# Fitting an antibody to a YcgL domain

How do you grip a surface where glutamates and glutamines lie alongside greasy side chains? Charges need partners, amides need hydrogen bonds, and hydrocarbon needs cover. That is the problem posed by our site on the bacterial YcgL domain-containing protein BW247_15695. Every structure and every effect on binding here is computed, not measured.

The target: MKCFVYRSERRADTYLYLPRADDFSTVPEALMRVFGKASLALEFELTPARKLAQAEPRQVMESLREQGFYLQMPPANETLI

Our starting antibody Fv: VH: QVQLQESGAEVMKPGASVKISCKATGYSITDFEMEWVKQRPGHGLEWIGEIYVSRGRIYYNEKFKGKATFTADTSSNTAYMQLSSLTSEDSAVYYCARLSQDRGYWGQGTTLTVSS VL: DIELTQSPATLSVTPGDSVSLSCRASQSVGFALHWYQQKSHESPRLLIKYVEMLESGIPSRFSGSGSGTDFTLSINSVETEDFGMYFCQQGTSYPYTFGGGTKLEIK

Structure prediction before any mutation:
């Protein structure tokens, strides 16, 4: 499936994945208010085998199919044990 | 189609340890974060933490550090939470859940009773 | 930690009434505010995600609104199957937290 990745102007390391270019109609208005202006950062073909830096391809594909967007936020604080 | 099946109810003595399982069907546990949630009557819901198997990431809520330990077995598609040094405060219903992005999926809950 | 305070703790209504449930955050949660219903002896059920997005299969009498620290779940014309507990949850920062809940009960 086609995937379009947008960078948030307001939030560092925050990205929005869409199945269609410049089509934000599926994204909650509350989310877009916080996300701010979006600039296209990447366009690519998403497959289950595609390696992504911060996300699992199957999770992204399900989110795009089920809700029409995928939100990648910077990693929260974590404890590795 | 996505289902989370937890292990059955447990009755334990203070000071023991218990391991609760959460078997996923309809998806691979490597693809999504798995959350663990505690519920006691009158105390609402408390998020224990999450495991993200494919990313090698685990986060514990500070309240549960040293109490809860998350593991997973990808060959059986099963996540685990171990609770150690049980006290009556640990008597609760425990849920596994998939709370990422697009849908909320919850296990049926595992009732743990810790009695002296 | 972000504390979520729900009010009222209990809301007693007659079927057909319209109600609003409040969730107030101790600091801004932005858009990652979600609402769950839990009936007796059941797992939580997602109703609303991202403040306002109705989950598939949830009746349209449920709606969500708010921003920043103040959020509302509204139920237009409460039905008998709506009685139970309602929780808000923030997914903005670790640790994720839930509100204390509002019990919706029959008057």
């Amino acid at each position: 499936m086609k995937c379009f990745v947008y960078r948030s102007e307001r939030r560092a390391d925050t990205y929005l994945y869409l199945p269609r270019a410049d089509d934000f109609s599926t994204v909650p208005e509350a989310l877009m208010r916080v996300f701010g202006k979006a600039s296209l950062a990447l366009e690519f073909e998403l497959t289950p085998a595609r390696k992504l830096a911060q996300a699992e391809p199957r999770q992204v594909m399900e989110s795009l199919r089920e809700q029409g967007f995928y939100l990648q936020m910077p990693p929260a604080n974590e404890t590795l044990i | 189609q996505v289902q989370l099946q937890e292990s059955g109810a447990e009755v334990m003595k203070p000071g023991a340890s218990v391991k609760i399982s959460c078997k996923a069907t309809g998806y691979s546990i490597t693809d999504f974060e798995m959350e663990w949630v505690k519920q006691r009557p009158g105390h609402g819901l408390e998020w224990i933490g999450e495991i993200y198997v494919s990313r090698g990431r685990i986060y514990y809520n500070e309240k549960f550090k040293g109490k809860a330990t998350f593991t997973a077995d990808t060959s059986s598609n099963t996540a685990y939470m171990q609770l150690s040094s049980l006290t009556s405060e640990d008597s609760a219903v425990y849920y596994c859940a998939r709370l990422s992005q697009d849908r909320g999926y919850w296990g049926q809950g595992t009732t743990l009773t810790v009695s002296s | 930690d972000i504390e979520l305070t729900q009010s009222p703790a209990t809301l007693s209504v007659t079927p057909g009434d319209s109600v609003s449930l409040s969730c107030r955050a101790s600091q801004s949660v932005g858009f990652a505010l979600h609402w769950y219903q839990q009936k007796s002896h059941e797992s939580p059920r997602l109703l609303i995600k991202y403040v306002e997005m109705l989950e598939s299969g949830i009746p349209s009498r449920f709606s969500g609104s708010g921003s920043g620290t103040d959020f509302t779940l509204s139920i237009n014309s409460v039905e008998t199957e709506d009685f139970g507990m309602y929780f808000c949850q923030q997914g903005t920062s670790y640790p994720y937290t839930f509100g204390g809940g509002t019990k919706l009960e029959i008057k």

Numbering runs sequentially along each chain. We compare each candidate with the incumbent, the best design so far.

## 1. Heavy-chain 33 and 102, light-chain 52

We swap heavy-chain E to Y at position 33 and D to N at 102, plus light-chain E to F at 52. On the target, the old residues respectively hydrogen-bond to Q59, touch S63 and Q67, and bond to E29's backbone beside P28.

A note on this trio: predicted binding goes down sharply. No reliable bound structure emerges. Lost hydrogen bonds may matter, but we cannot single out a swap.

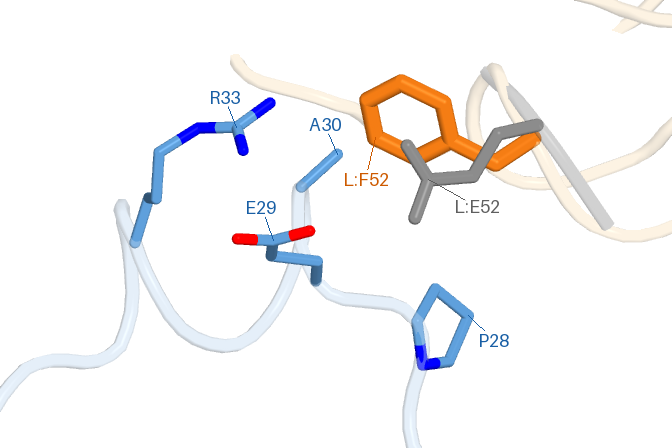
Light-chain E to F at 52, overlaid on the earlier pose near target P28, E29, A30 and R33, with the old side chain gray, the new orange and the target blue. Throughout, dashed lines are the polar contacts of just the one model drawn; the text follows the consensus of the predictions, so the two can differ.

## 2. Heavy-chain 58

Next is I to E at position 58 in CDR-H2, where the backbone hydrogen-bonds to that of target T79.

Versus the incumbent, this is predicted to bind about equally well. That bond disappears, as does heavy-chain R57's salt bridge to target E78, suggesting that the target's tail contributes little.

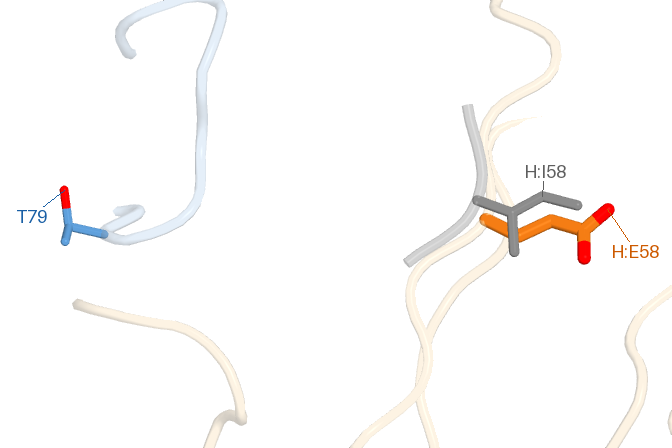
Heavy-chain I to E at 58, with target T79.

## 3. Heavy-chain 54

Now try S to E at position 54, also in CDR-H2. The serine nestles against target E56 and hydrogen-bonds to it.

In the prediction, this seems to diminish affinity greatly. The complex has no dependable arrangement, plausibly because a longer, negative side chain crowds and repels E56.

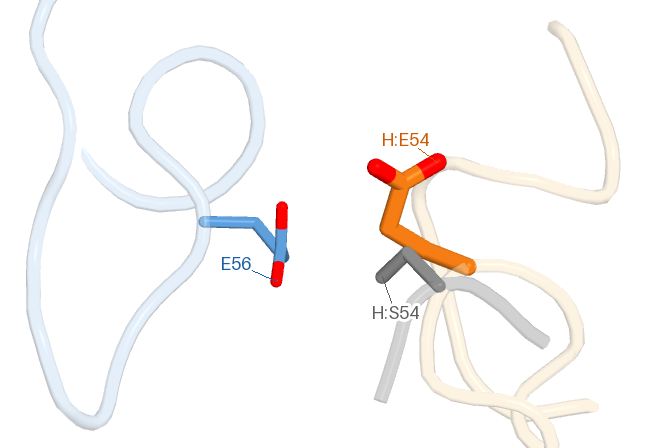
Heavy-chain S to E at 54, with target E56.

## 4. Heavy-chain 54 again

What about S to Y at position 54? The serine's hydroxyl partners target E56, and tyrosine carries its own on a ring.

Honestly, this mutant looks like a big step backward in predicted binding. Again the placement is uncertain. Since charged and neutral replacements both fare badly, I infer that this spot needs a short hydrogen-bond donor.

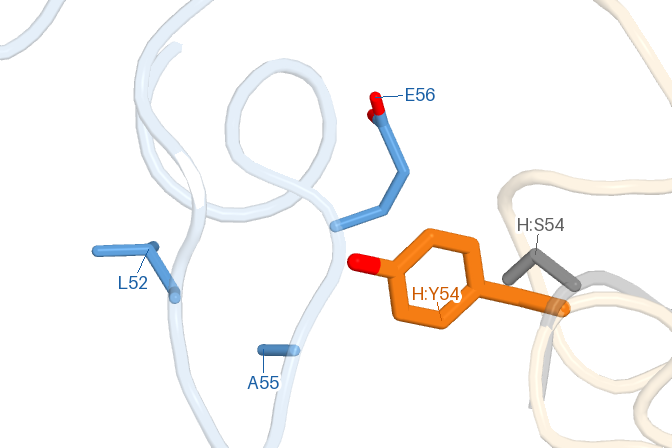
Heavy-chain S to Y at 54, with target L52, A55 and E56.

## 5. Heavy-chain 58 again

We return to the backbone contact with target T79, swapping I to L at position 58.

Expected binding afterward is about the same. The T79 bond goes, while heavy-chain R55 settles against target E56. With both acid and hydrocarbon tolerated, position 58 appears peripheral.

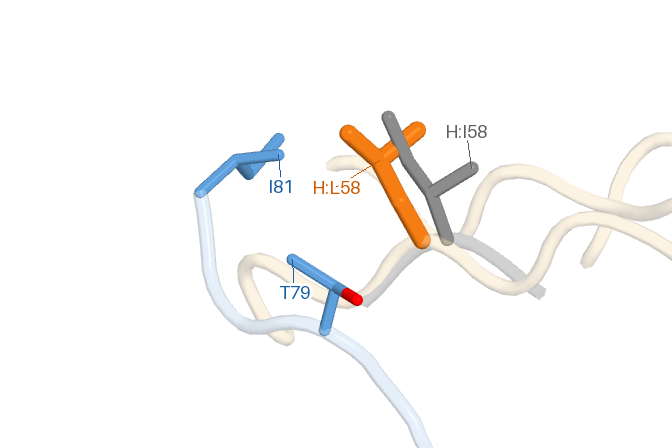
Heavy-chain I to L at 58, with target T79 and I81.

## 6. Heavy-chain 32, 55 and 102

Here we swap F to Q at position 32, R to N at 55 and D to K at 102. The phenylalanine lies against target Q59 and E62, the arginine salt-bridges target E56 and bonds to A53's backbone, and the aspartate sits near target E62.

The computed effect on binding is severely detrimental. The antibody finds no convincing position. Losing both the ring and arginine's reach could explain this, though the lysine may contribute.

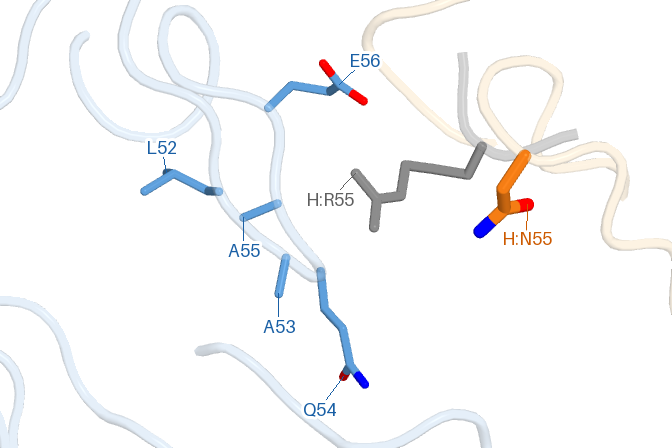
Heavy-chain R to N at 55, with target L52 through E56.

## 7. Heavy-chain 31

Consider D to Y at position 31 in CDR-H1. The aspartate touches target R58, sits near the like-charged E56 and bonds through its backbone to Q59.

For this swap, predicted binding essentially stays put. Tyrosine keeps the backbone bond and rests on E56 and R58, but heavy-chain R55 and R57 lose their salt bridges. Relief from repulsion may offset those losses.

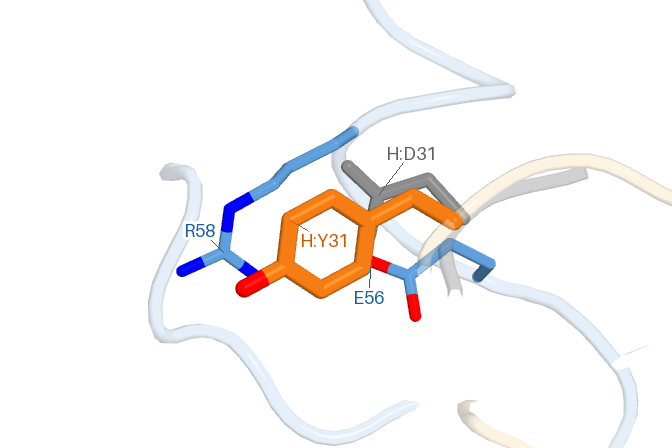
Heavy-chain D to Y at 31, with target E56 and R58.

## 8. Heavy-chain 101 and 102, light-chain 49

We combine heavy-chain Q to Y at position 101 and D to R at 102 with light-chain K to H at 49. The glutamine touches target Y70 and bonds to L71's backbone, while the aspartate and lysine both meet target Q67.

Against the incumbent, this is predicted to bind far worse. There is no trustworthy structure to inspect. Extra bulk in CDR-H3 is one possible cause, and losing lysine's hydrogen bond is another.

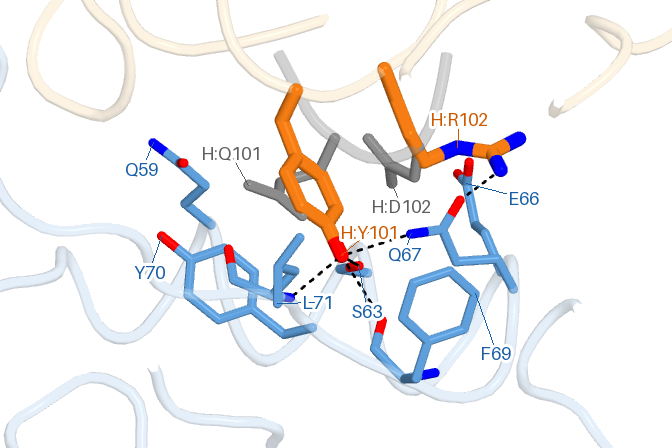
Heavy-chain Q to Y at 101 and D to R at 102, with target Q59, S63, Q67, Y70 and L71.

## 9. Heavy-chain 30 and 31, light-chain 94

Take heavy-chain T to L at position 30 and D to V at 31, with light-chain Y to S at 94. On the target, the threonine grazes E56, the aspartate meets R58 and Q59, and the tyrosine covers A76.

These swaps seem to leave predicted affinity intact. Leucine and serine make only glancing contact, and heavy-chain R55 loses its salt bridge. Valine, like tyrosine earlier, preserves the backbone bond to Q59, which may explain the tolerance at 31.

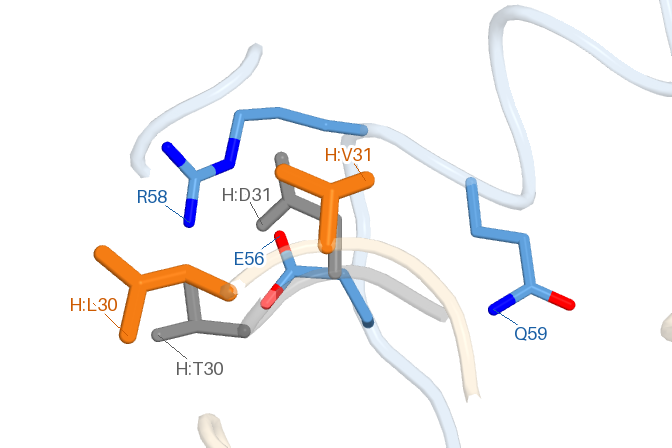
Heavy-chain D to V at 31 and T to L at 30, with target E56, R58 and Q59.

## 10. Heavy-chain 31, 56 and 102

Now D to Y at position 31 joins G to N at 56 and D to T at 102. The glycine has no lasting contact, and the aspartates sit near target E56 and E62 respectively.

Frankly, this mutant looks like a wash in the prediction. Threonine hydrogen-bonds to E62, and asparagine finds no partner. Heavy-chain R55 loses its bridge and light-chain Y50 leaves target P28, perhaps cancelling any gain.

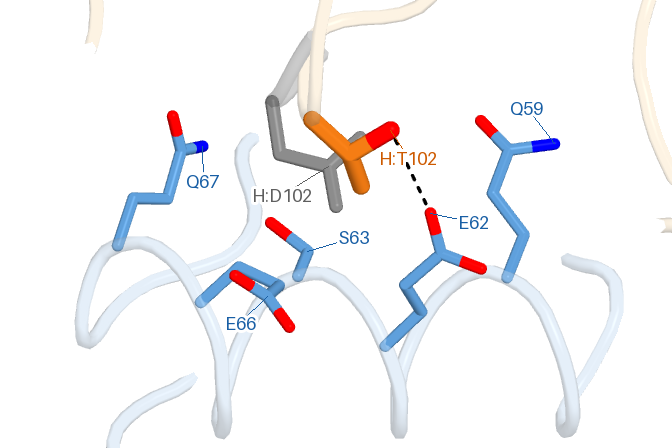
Heavy-chain D to T at 102, with target Q59, E62, S63, E66 and Q67.

## 11. Light-chain 30

In CDR-L1 we swap G to E at position 30. The glycine only brushes target V34.

Predicted binding after this swap is stronger, and we have a new incumbent. The glutamate salt-bridges target R11 and leans on V34, although heavy-chain R57 lets go of target E78. The likely advantage is reach: its carbon stem covers the valine while its charge meets the arginine.

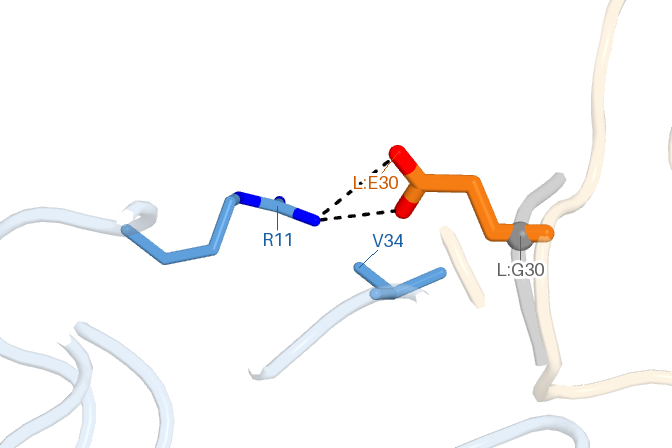
Light-chain G to E at 30, with target R11 and V34.

## 12. Heavy-chain 100

Carrying that glutamate forward, we try S to H at position 100 in CDR-H3, where serine skims target Q59.

The modelled effect on binding is roughly neutral. Histidine also merely skims Q59, so its ring apparently finds nothing useful to do.

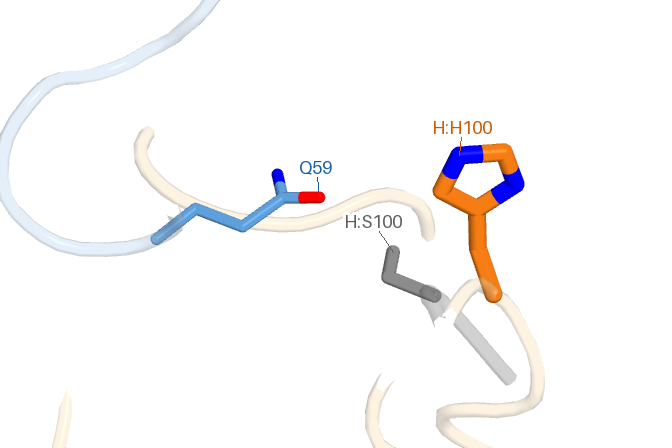
Heavy-chain S to H at 100, with target Q59.

## 13. Heavy-chain 102, light-chain 32 and 52

We swap heavy-chain D to G at position 102, with light-chain A to L at 32 and E to D at 52. In the incumbent, the first two lack steady contacts. The glutamate touches target P28 and E29, bonding to E29's backbone.

A note on this set: predicted binding goes up, and all three swaps carry forward. Leucine reaches target M73, and the shorter aspartate bonds to the backbones of target E29 and A30, apparently capping a helix. Glycine just grazes target Q67 but may let CDR-H3 settle, since heavy-chain S100 and Q101 gain contacts. We cannot divide the credit.

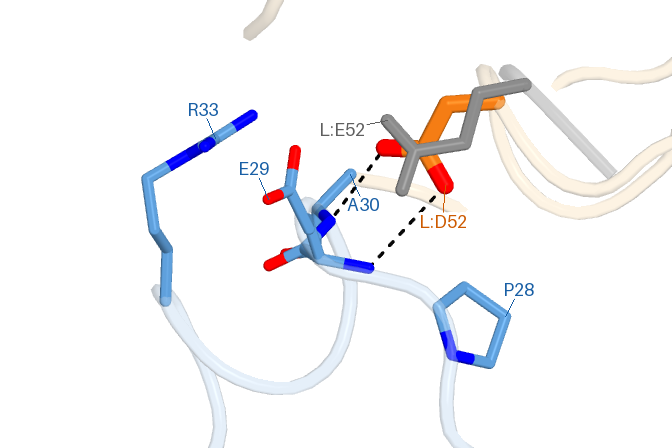
Light-chain E to D at 52, with target P28, E29, A30 and R33.

## 14. Heavy-chain 52 and 101, light-chain 96

Next come heavy-chain Y to L at position 52 and Q to N at 101, with light-chain Y to W at 96. The heavy-chain tyrosine touches target E56 and bonds to Q59. The glutamine meets target Q59, Q67, Y70 and L71, while position 96 has no steady partner.

Versus the incumbent, this is predicted to bind better, so it takes over. Asparagine gives up the L71 bond but hydrogen-bonds to Q59, possibly standing in for the tyrosine. Heavy-chain D31 gains a salt bridge to target R58. Leucine hardly touches the target and tryptophan makes no steady contact, so any benefit from them is unexplained.

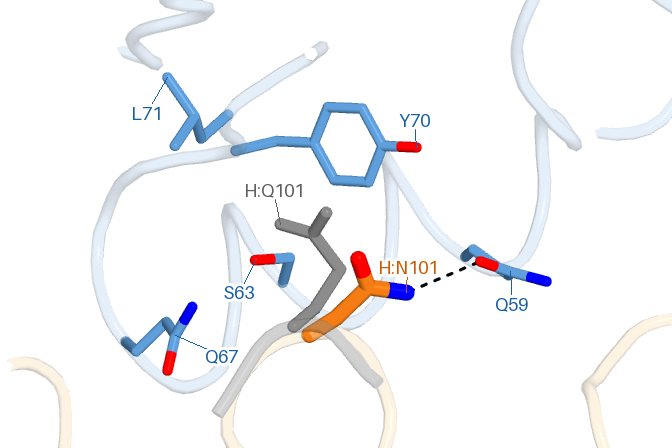
Heavy-chain Q to N at 101, with target Q59, S63, Q67, Y70 and L71.

## 15. Heavy-chain 33, light-chain 51 and 52

We swap heavy-chain E to T at position 33, plus light-chain V to Y at 51 and D to I at 52. On the target, the glutamate bonds to Q59, the valine touches A30, and the aspartate holds the E29 and A30 backbones.

This combination seems to diminish predicted affinity substantially, so the incumbent stays. Threonine loses Q59. Tyrosine touches A30, and isoleucine touches P28 and A30 without the backbone bonds. Packing probably cannot replace those polar contacts, though no swap is isolated.

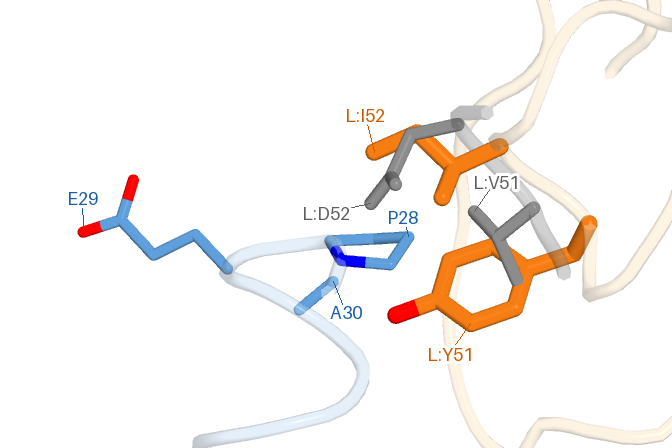
Light-chain D to I at 52 and V to Y at 51, with target P28, E29 and A30.

## What this target wants

Candidate 14 is the overall best, predicted to bind far better than the start: VH: QVQLQESGAEVMKPGASVKISCKATGYSITDFEMEWVKQRPGHGLEWIGEILVSRGRIYYNEKFKGKATFTADTSSNTAYMQLSSLTSEDSAVYYCARLSNGRGYWGQGTTLTVSS VL: DIELTQSPATLSVTPGDSVSLSCRASQSVEFLLHWYQQKSHESPRLLIKYVDMLESGIPSRFSGSGSGTDFTLSINSVETEDFGMYFCQQGTSYPWTFGGGTKLEIK

It carries heavy-chain L52, N101 and G102, and light-chain E30, L32, D52 and W96.

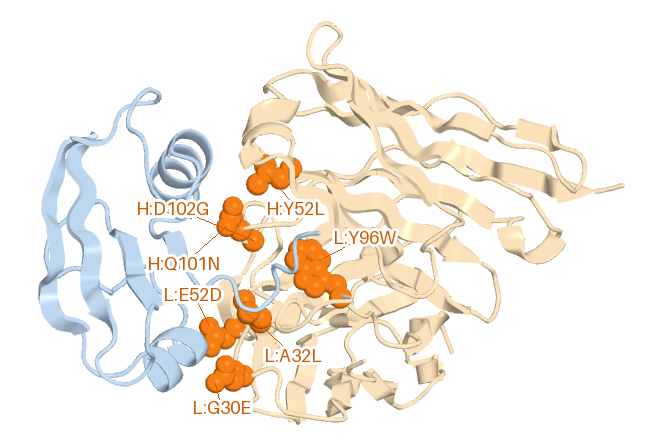
The final complex, target pale blue and antibody pale orange, with changed side chains as orange spheres.

The predictions favor hydrogen-bond partners around target Q59, supplied by heavy-chain E33, N101 and the backbone at 31. Target E56 suits a small donor at heavy-chain 54 beside R55, while heavy-chain R98 and R103 pair with target E62 and E66.

They also favor an acid at light-chain 30 for target R11, and a short acid at light-chain 52 for the backbone of target E29 and A30. Greasy light-chain F31, Y50, V51 and M53 cover the patch around target P28, A30, L31, V34, F69 and L71.

Heavy-chain 31, 58 and 100 appear tolerant. Avoid long or bulky side chains at heavy-chain 54. Be wary, too, of large basic residues at heavy-chain 102 and of abandoning the acids at heavy-chain 33 and light-chain 52, although those warnings rest only on combined swaps.